Designing a minibinder against a Polymorphobacter BLUF domain protein

The most distinctive residue of this site was a phenylalanine on a target strand, which offered both an aromatic ring to pack against and a backbone to hydrogen-bond with. The target was a BLUF domain-containing protein from Polymorphobacter, and an 89-residue minibinder met it with two helices and the loop between them. All structures and binding outcomes here were computed predictions, with nothing measured at the bench.

Target sequence: MIQLAYRSTSIVDDGSSTFFITLAEIFEKSLINNAKRKITGVLAFNSGRFVQILEGAASDVDPMLATITTDRRHSGIHIMSRQSVGARSFGAWSMAFVGGGTSAGTIMNLLAECDPSSDAYRTAIGGLAKCIG

Starting binder: SRGIRHIRRMLRLVEMAHDQSEDFLAKMLKAIIDVQIELAKERGDEEALRELREAGRELRRLKEGGELSYEALYSIYRRLQRIFDRMIA

Computed backbone of the complex, before any changes:
């Protein structure tokens, strides 16, 4: 089982109805696609930046990245990590959404800065999972 | 219709969102109100339109008055859900 994490930047202002229409569509599509492939994960948004984490079999998760890179709503896709994991961190969720909170913003920054093999990175993943409950 | 799908999706996003700030939740609710008003106009639903405009005024008052709270915002959310369900029934 792998855990893939990547970040990107929204090009649509979060003060508009268009942003939320688009976000809700992306979220629904992710729910449907993830459920079909036994993928679990989280989509986090803060201050114009997204972090997405996907967990599942490599044969299911790796093709999803190709689909994501063609989405015109994103720019600057950067893979933060792709790791083998023994257990799911977000296993209750085909896709959870975490948005707008200060805690999520801090955790997203830590994930972007930490070595994926570090204890700090693992702690940040656990922190994001605790934001979901 | 596209309007119904957009509103349903946004209501679902609010329902499933975690750790969101009061400001972000308020922005989501404003977006839902605005799109739902357009649906109410398209359907000629004057009662829904009146109720949606009232919800919009309440949200604006809470924000301008510094009275945003999760309790007040989720109360508005539940009202928007009820108006939507009735409008499309």
């Amino acid at each position: 089982m792998i855990q893939l994490a990547y970040r990107s930047t929204s090009i649509v202002d979060d003060g508009s109805s268009t942003f939320f229409i688009t976000l809700a569509e992306i979220f629904e599509k992710s729910l449907i696609n993830n459920a079909k492939r036994k993928i679990t994960g989280v989509l986090a948004f803060n201050s114009g930046r997204f972090v997405q984490i996907l967990e599942g079999a490599a044969s299911d998760v790796d093709p999803m990245l190709a689909t994501i890179t063609t989405d015109r709503r994103h720019s600057g896709i950067h893979i933060m990590s792709r790791q083998s994991v023994g257990a799911r961190s977000f296993g209750a969720w085909s896709m959870a959404f975490v948005g707008g909170g200060t805690s999520a913003g801090t955790i997203m920054n830590l994930l972007a800065e930490c070595d994926p093999s570090s204890d700090a990175y693992r702690t940040a993943i656990g922190g994001l999972a605790k934001c979901i409950g | 219709s596209r309007g119904i799908r957009h509103i349903r999706r946004m209501l679902r996003l609010v329902e499933m969102a975690h750790d969101q700030s009061e400001d972000f939740l308020a922005k989501m609710l404003k977006a839902i109100i605005d799109v739902q008003i357009e649906l109410a106009k398209e359907r000629g639903d004057e009662e829904a339109l009146r109720e949606l405009r009232e919800a919009g005024r309440e949200l604006r008052r809470l924000k301008e008055g510094g009275e945003l709270s999760y309790e007040a915002l989720y109360s508005i959310y539940r009202r928007l859900q009820r108006i939507f369900d009735r409008m499309i029934a």

In the starting model, the binder's first helix lay along the target helix carrying Phe20, Ile21, Ala24, Phe27 and Glu28. The loop ran beside the target strand around Phe97, and the second helix covered target Phe20 and reached Phe45.

1. Asp19Glu lengthened a binder loop residue that only grazed target Val98 through Gly101 and Cys131. Its predicted affinity exceeded that of the starting design. Glu19 made a backbone-to-backbone hydrogen bond with target Gly99, so the extra methylene may have let the loop settle against the strand while keeping its negative charge. This became the best design so far.

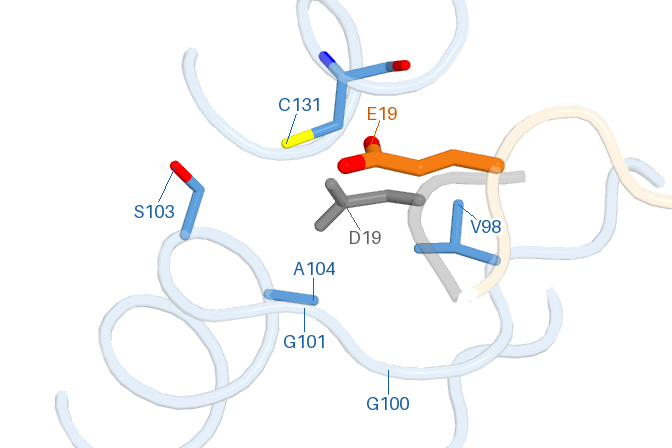
Asp19Glu near target Val98, Gly100, Gly101 and Cys131, with the old side chain gray, the new one orange and target residues blue. These views use one predicted model apiece and draw its polar contacts as dashes; the discussion ignores those that don't recur across predictions.

2. Met16Glu replaced a first-helix methionine that rested on target Phe27 and Leu31. Predicted affinity was far lower than for the best design so far. No reliable complex emerged, probably because a carboxylate is costly to strip of water against two hydrophobic side chains. Met16 stayed.

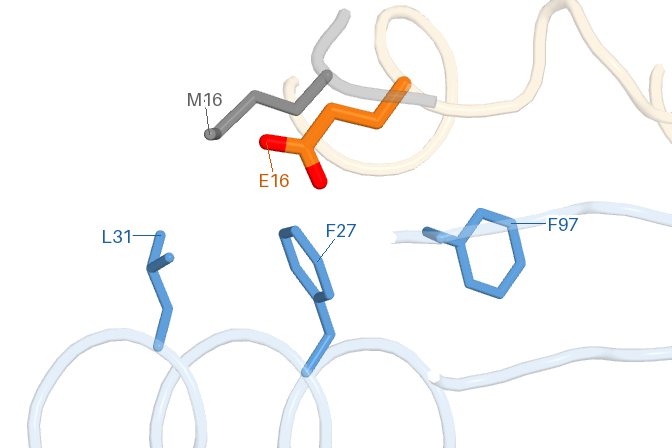
Met16Glu, overlaid on the earlier pose, with target Phe27, Leu31 and Phe97.

3. Glu19Arg reversed the charge of the loop residue whose backbone bonded to target Gly99. Under this substitution, modelled binding was worse. Arg19 kept that bond, added others to the backbones of target Phe97 and Cys131, and touched Val98. However, binder Ala17 left target Phe97 and binder Val35 left target Ile21, losses that may have outweighed the gains. Glu19 was retained.

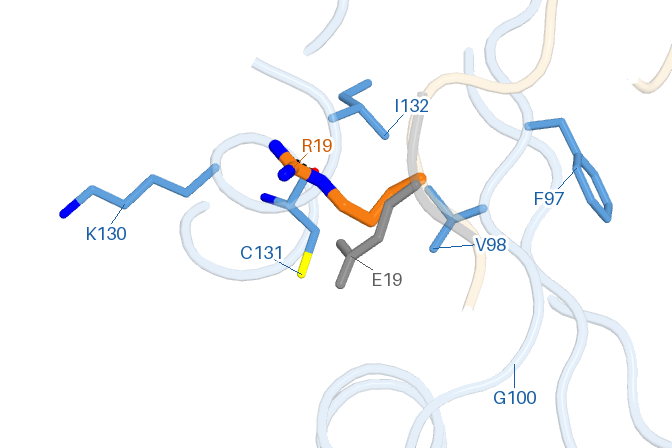
Glu19Arg with target Phe97, Val98, Lys130 and Cys131.

4. His18Asn+Met28Ala changed the loop and second helix. His18 had touched target Trp93, Ala96 and Ile132, hydrogen-bonding to Trp93 and pairing backbones with Phe97, while Met28 lay on target Phe20. Against the best design so far, the variant roughly tied on predicted affinity and was not kept. Asn18 gave up target Trp93 for another bond to the Phe97 backbone, possibly an even trade, and Ala28 still reached Phe20.

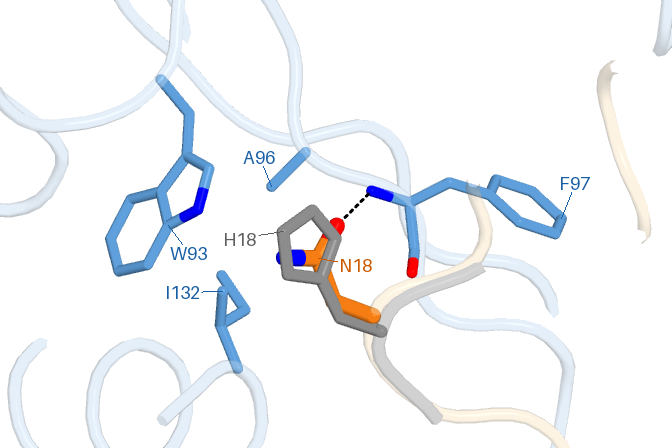
His18Asn with target Trp93, Ala96, Phe97 and Ile132.

5. Glu19Asp+Ser21Gly shortened two loop residues whose backbones bonded to target Gly99, with Ser21 also touching Gly100. Carrying both, the binder was impaired in predicted binding, and the pair was dropped. Neither new residue held a steady contact, although binder Gln20 gained some along the strand. Undoing the first substitution probably cost something, and glycine may have loosened the loop further.

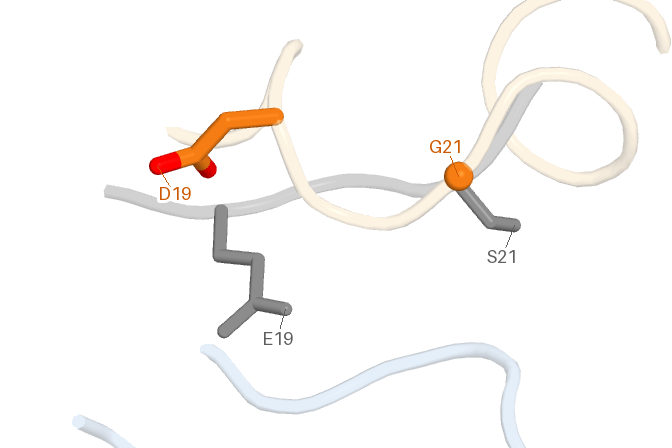
Glu19Asp+Ser21Gly, with the old binder overlaid on the new pose and no target residue near enough to draw.

6. Arg9Lys+Glu19Lys altered the loop's link to target Gly99 and a first-helix arginine that lay across target Ala24, Glu25 and Glu28, forming salt bridges with both glutamates. Built from the best design so far, it was predicted to be the weaker binder and was set aside. Lys9 reached only target Glu28, perhaps for lack of arginine's broad guanidinium group. Lys19 came with gains and losses much like those of Arg19, so either substitution could have been responsible.

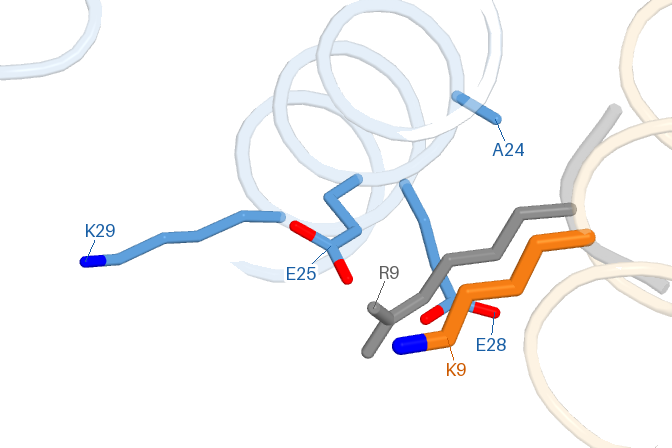
Arg9Lys with target Ala24, Glu25, Glu28 and Lys29.

7. Lys27Ile+Val35Ser changed second-helix residues that touched target Phe20 and Ile21, respectively. The pair's computed affinity trailed far behind that of the best design so far, and it was discarded. The binder could not be placed with confidence. Serine may have removed useful hydrophobic contact, and isoleucine could not form the salt bridge that Lys27 made with target Asp14 in the starting model, but the two effects were not separated.

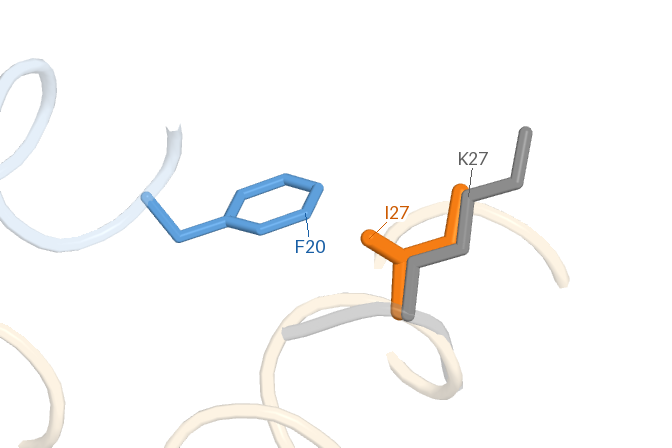
Lys27Ile, overlaid on the earlier pose, with target Phe20.

8. Met28Ala, this time alone, trimmed the second-helix side chain lying on target Phe20. Predicted affinity was similar to that of the best design so far. Ala28 still touched the ring, though binder Val35 lost target Ile21, so methionine's extra length apparently added little. The substitution was not carried forward.

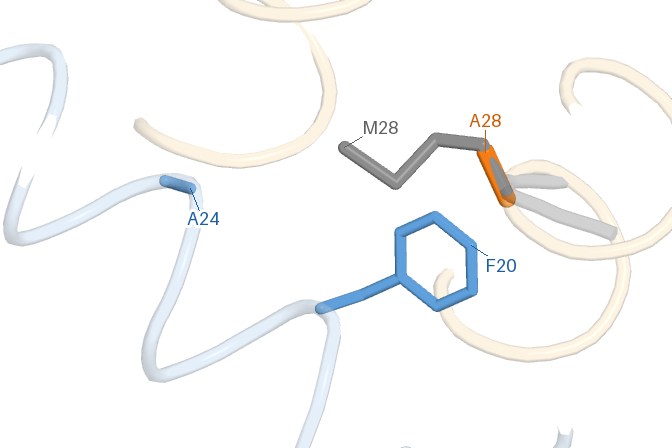
Met28Ala with target Phe20 and Ala24.

9. Ser21Ile enlarged the loop serine that sat against target Gly100 and bonded to the Gly99 backbone. With isoleucine there, modelled binding was much worse. There was no dependable pose to inspect, but a bulky, beta-branched side chain plausibly did not fit where the two backbones came so close. Ser21 stayed.

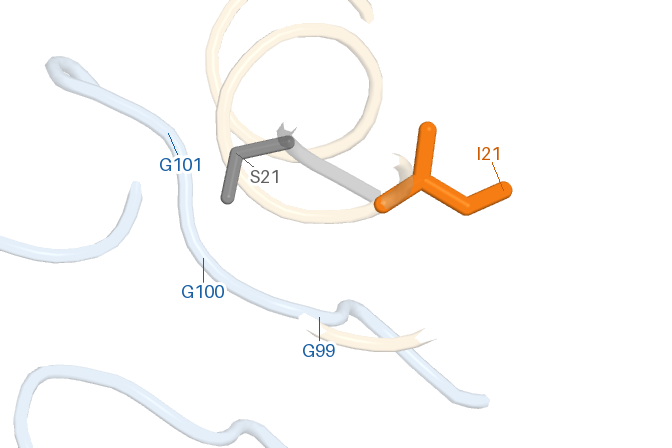
Ser21Ile, overlaid on the earlier pose, with target Gly99, Gly100 and Gly101.

10. Gln20Tyr+Phe24His changed a loop residue touching target Gly99 and a second-helix ring nestled among target Phe20, Leu23, Phe45, Phe97 and Gly99. The variant lost to the best design so far on predicted affinity and was dropped. Tyr20 still touched Gly99. His24 hydrogen-bonded to target Asn46 but left Phe20, Leu23 and Phe97, suggesting that a polar bond was poor compensation for hydrophobic packing.

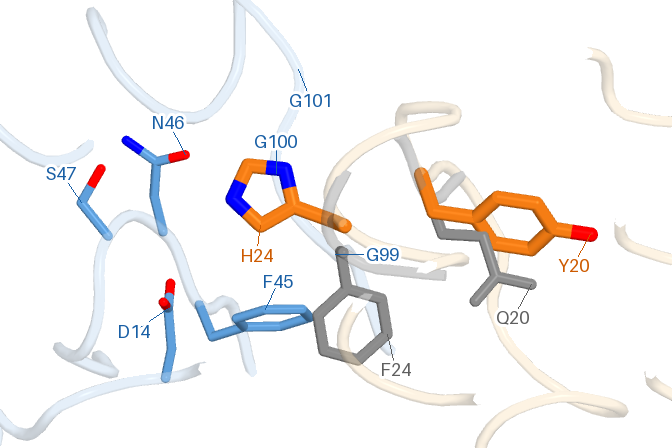
Gln20Tyr+Phe24His with target Asp14, Phe45, Asn46 and Gly99.

11. Phe24His alone put the smaller, more polar ring into that same cluster around target Phe45 and Phe97. Carrying it, the binder was severely impaired in predicted binding, so Phe24 stayed. No trustworthy pose was found, consistent with this pocket preferring a nonpolar ring. The contacts did not explain why the loss had been milder alongside Gln20Tyr.

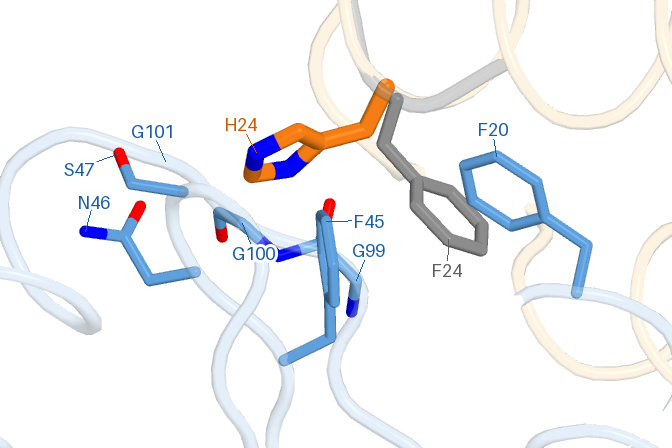
Phe24His, overlaid on the earlier pose, with target Phe20, Phe45, Asn46 and Gly99.

12. Leu13Ala+Asp34Ala truncated a first-helix leucine set among target Leu23, Ala24, Phe27 and Phe97, plus a second-helix aspartate with no lasting target contact. This variant was predicted to be much the weaker binder and was discarded. It gave no convincing complex. A cavity left by leucine seemed the likelier cause, although Asp34Ala was never tested separately.

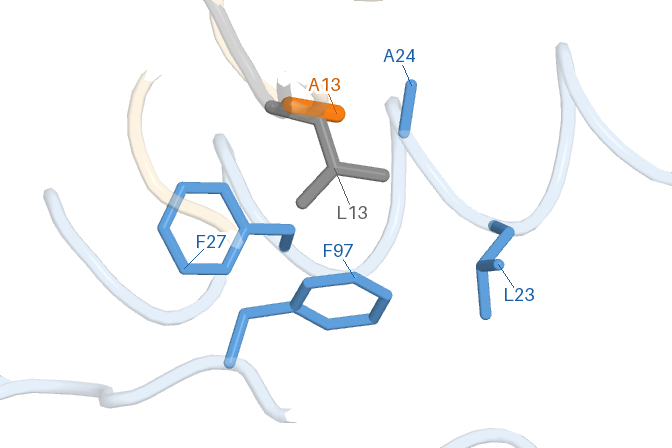
Leu13Ala, overlaid on the earlier pose, with target Leu23, Ala24, Phe27 and Phe97.

13. Glu19His+Gln20Ile replaced adjacent loop residues that met target Gly99, the first by a backbone bond and the second by packing. Their predicted affinity about equalled that of the best design so far, and they were not kept. His19 paired backbones with target Phe97 and Gly99 and touched Val98. Ile20 only skimmed the strand and binder Ala17 lost target Phe97, so gains and losses may have cancelled.

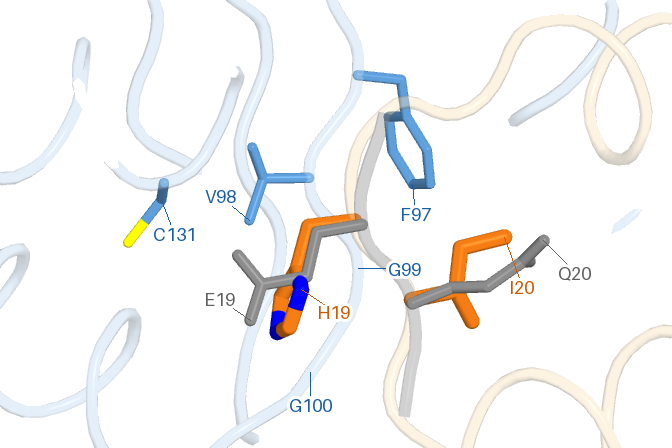
Glu19His+Gln20Ile with target Phe97, Val98, Gly99 and Cys131.

14. Ala17Glu replaced the small loop residue resting on target Phe97. Expected affinity was far lower than for the best design so far. The binder's position became uncertain, and the likely inference was that this spot beside an aromatic ring could not take the added size, the charge, or both. Ala17 remained.

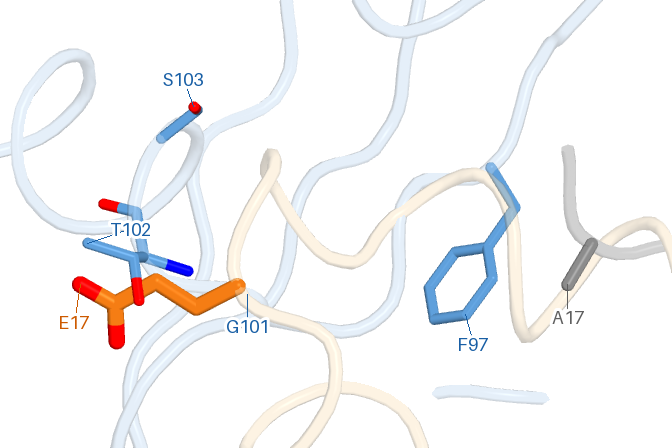
Ala17Glu, overlaid on the earlier pose, with target Phe97, Gly101, Thr102 and Ser103.

15. His18Asn+Gln20Met changed the loop histidine that engaged target Trp93, Ala96, Phe97 and Ile132, and the glutamine on target Gly99. Under this pair, predicted binding was better, making it the best design so far. Asn18 kept the histidine's packing and added hydrogen bonds to the backbones of target Phe97 and Ile132, a job that suits its short amide. Met20 made only glancing contact, while binder Glu19 gained a backbone bond to target Phe97 and contact with Val98. Since His18Asn had brought no gain in design 4, the benefit may have come from Met20 or from the combination.

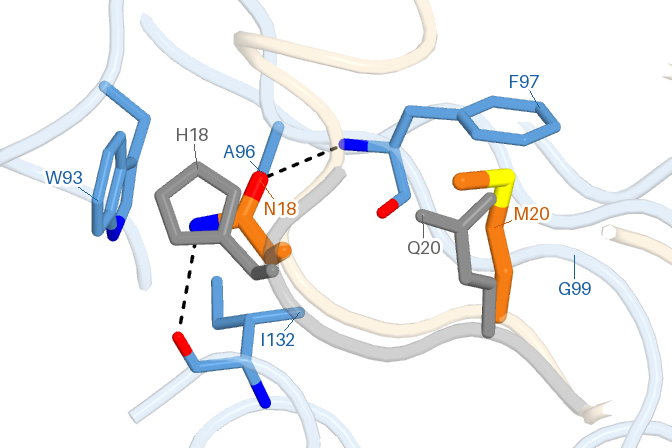
His18Asn+Gln20Met with target Trp93, Ala96, Phe97, Gly99 and Ile132.

16. Met20Asn replaced the new loop methionine, which just brushed target Phe97 and Gly99. Against the best design so far, it lost on computed affinity. Asn20 bonded to the target Gly99 backbone, but binder Asn18 lost its contact with target Trp93 and its bond to Ile132, and binder Glu19 left target Val98. Position 20 thus seemed to act through the seating of its neighbors. Met20 stayed.

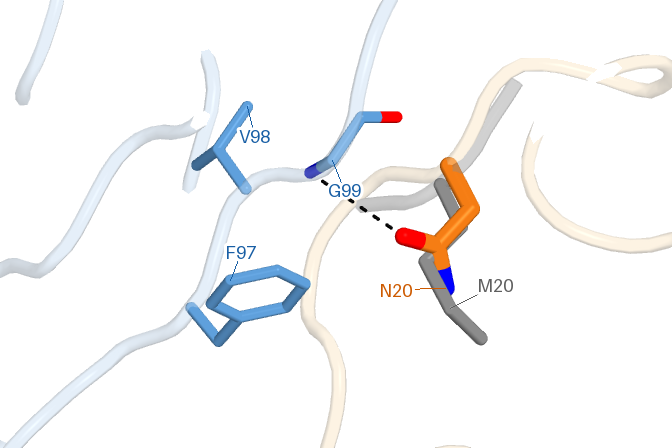
Met20Asn with target Phe97, Val98 and Gly99.

17. Phe24Tyr added a hydroxyl to the second-helix ring surrounded by target Phe19, Phe20, Leu23, Phe45, Phe97 and Gly99. With it, the binder was impaired in modelled binding, and Phe24 was retained. Tyr24 hydrogen-bonded to target Asp14 and the Ser47 backbone but kept only Phe45 of its former partners. As with histidine, a polar group appeared to draw the ring out of the hydrophobic cluster.

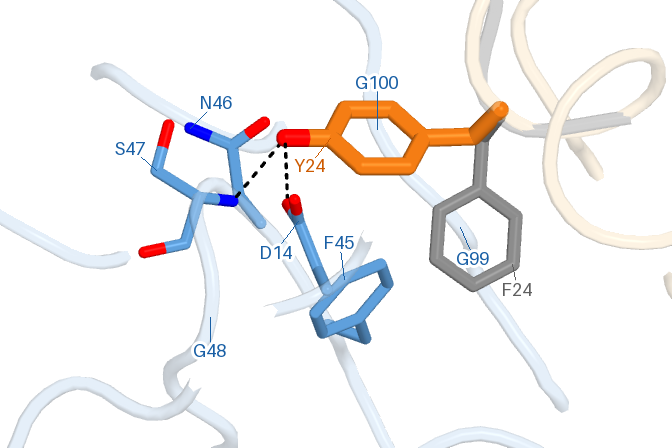
Phe24Tyr with target Asp14, Phe45, Ser47 and Gly100.

18. Phe24Tyr+Val35Tyr combined that substitution in the aromatic cluster with replacement of the second-helix valine on target Ile21. The variant was predicted to be a far weaker binder than the best design so far and was dropped. Tyr24 again turned toward target Asp14 and Ser47, while Tyr35 touched target Ser17 and Ile21, and binder Met10 lost target Ala24. The loss was larger than with Phe24Tyr alone, suggesting that bulk at position 35 disturbed the fit.

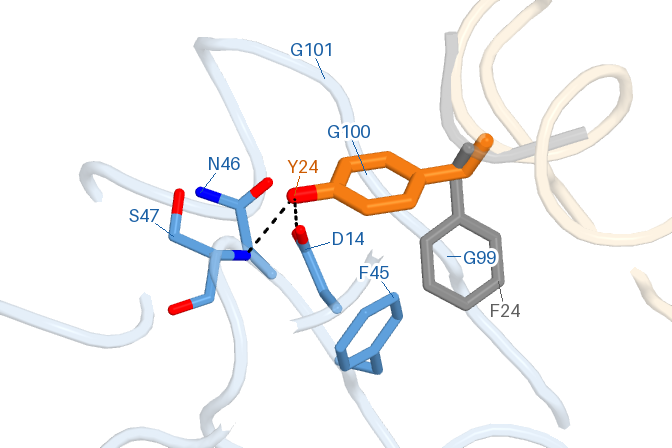
Phe24Tyr in the double variant, with target Asp14, Phe45, Asn46 and Ser47.

The best design overall was design 15, carrying Asp19Glu+His18Asn+Gln20Met relative to the start. It was predicted to bind better than the starting binder, with a confidently modelled interface, and all three substitutions lay in the loop.

Final binder: SRGIRHIRRMLRLVEMANEMSEDFLAKMLKAIIDVQIELAKERGDEEALRELREAGRELRRLKEGGELSYEALYSIYRRLQRIFDRMIA

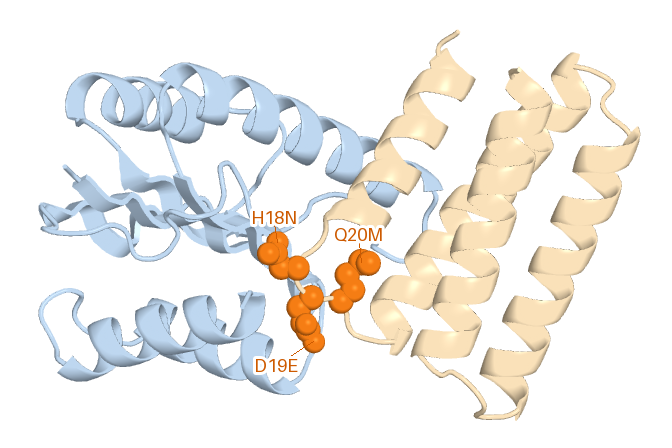
The final complex, with the target pale blue, the binder pale orange and the side chains that differ from the start as orange spheres.

For this target, the predictions favored hydrophobic anchors around a loop paired with the target backbone at Phe97 and Gly99. On the binder, that meant a nonpolar aromatic ring at position 24, a hydrophobic side chain at 16 and small residues at 17 and 21. Paired substitutions also pointed, less directly, to keeping Leu13, Arg9 facing target Glu28, and Lys27 and a compact Val35 on the second helix. Position 28 accepted alanine, and the loop fared best with Asn18, Glu19 and Met20 together.

The predictions disfavored glutamate at binder positions 16 and 17, branched bulk at 21, arginine at 19, asparagine at 20 and polar rings at 24. Above all, they argued against gaining a hydrogen bond at the expense of packing on the target's phenylalanines.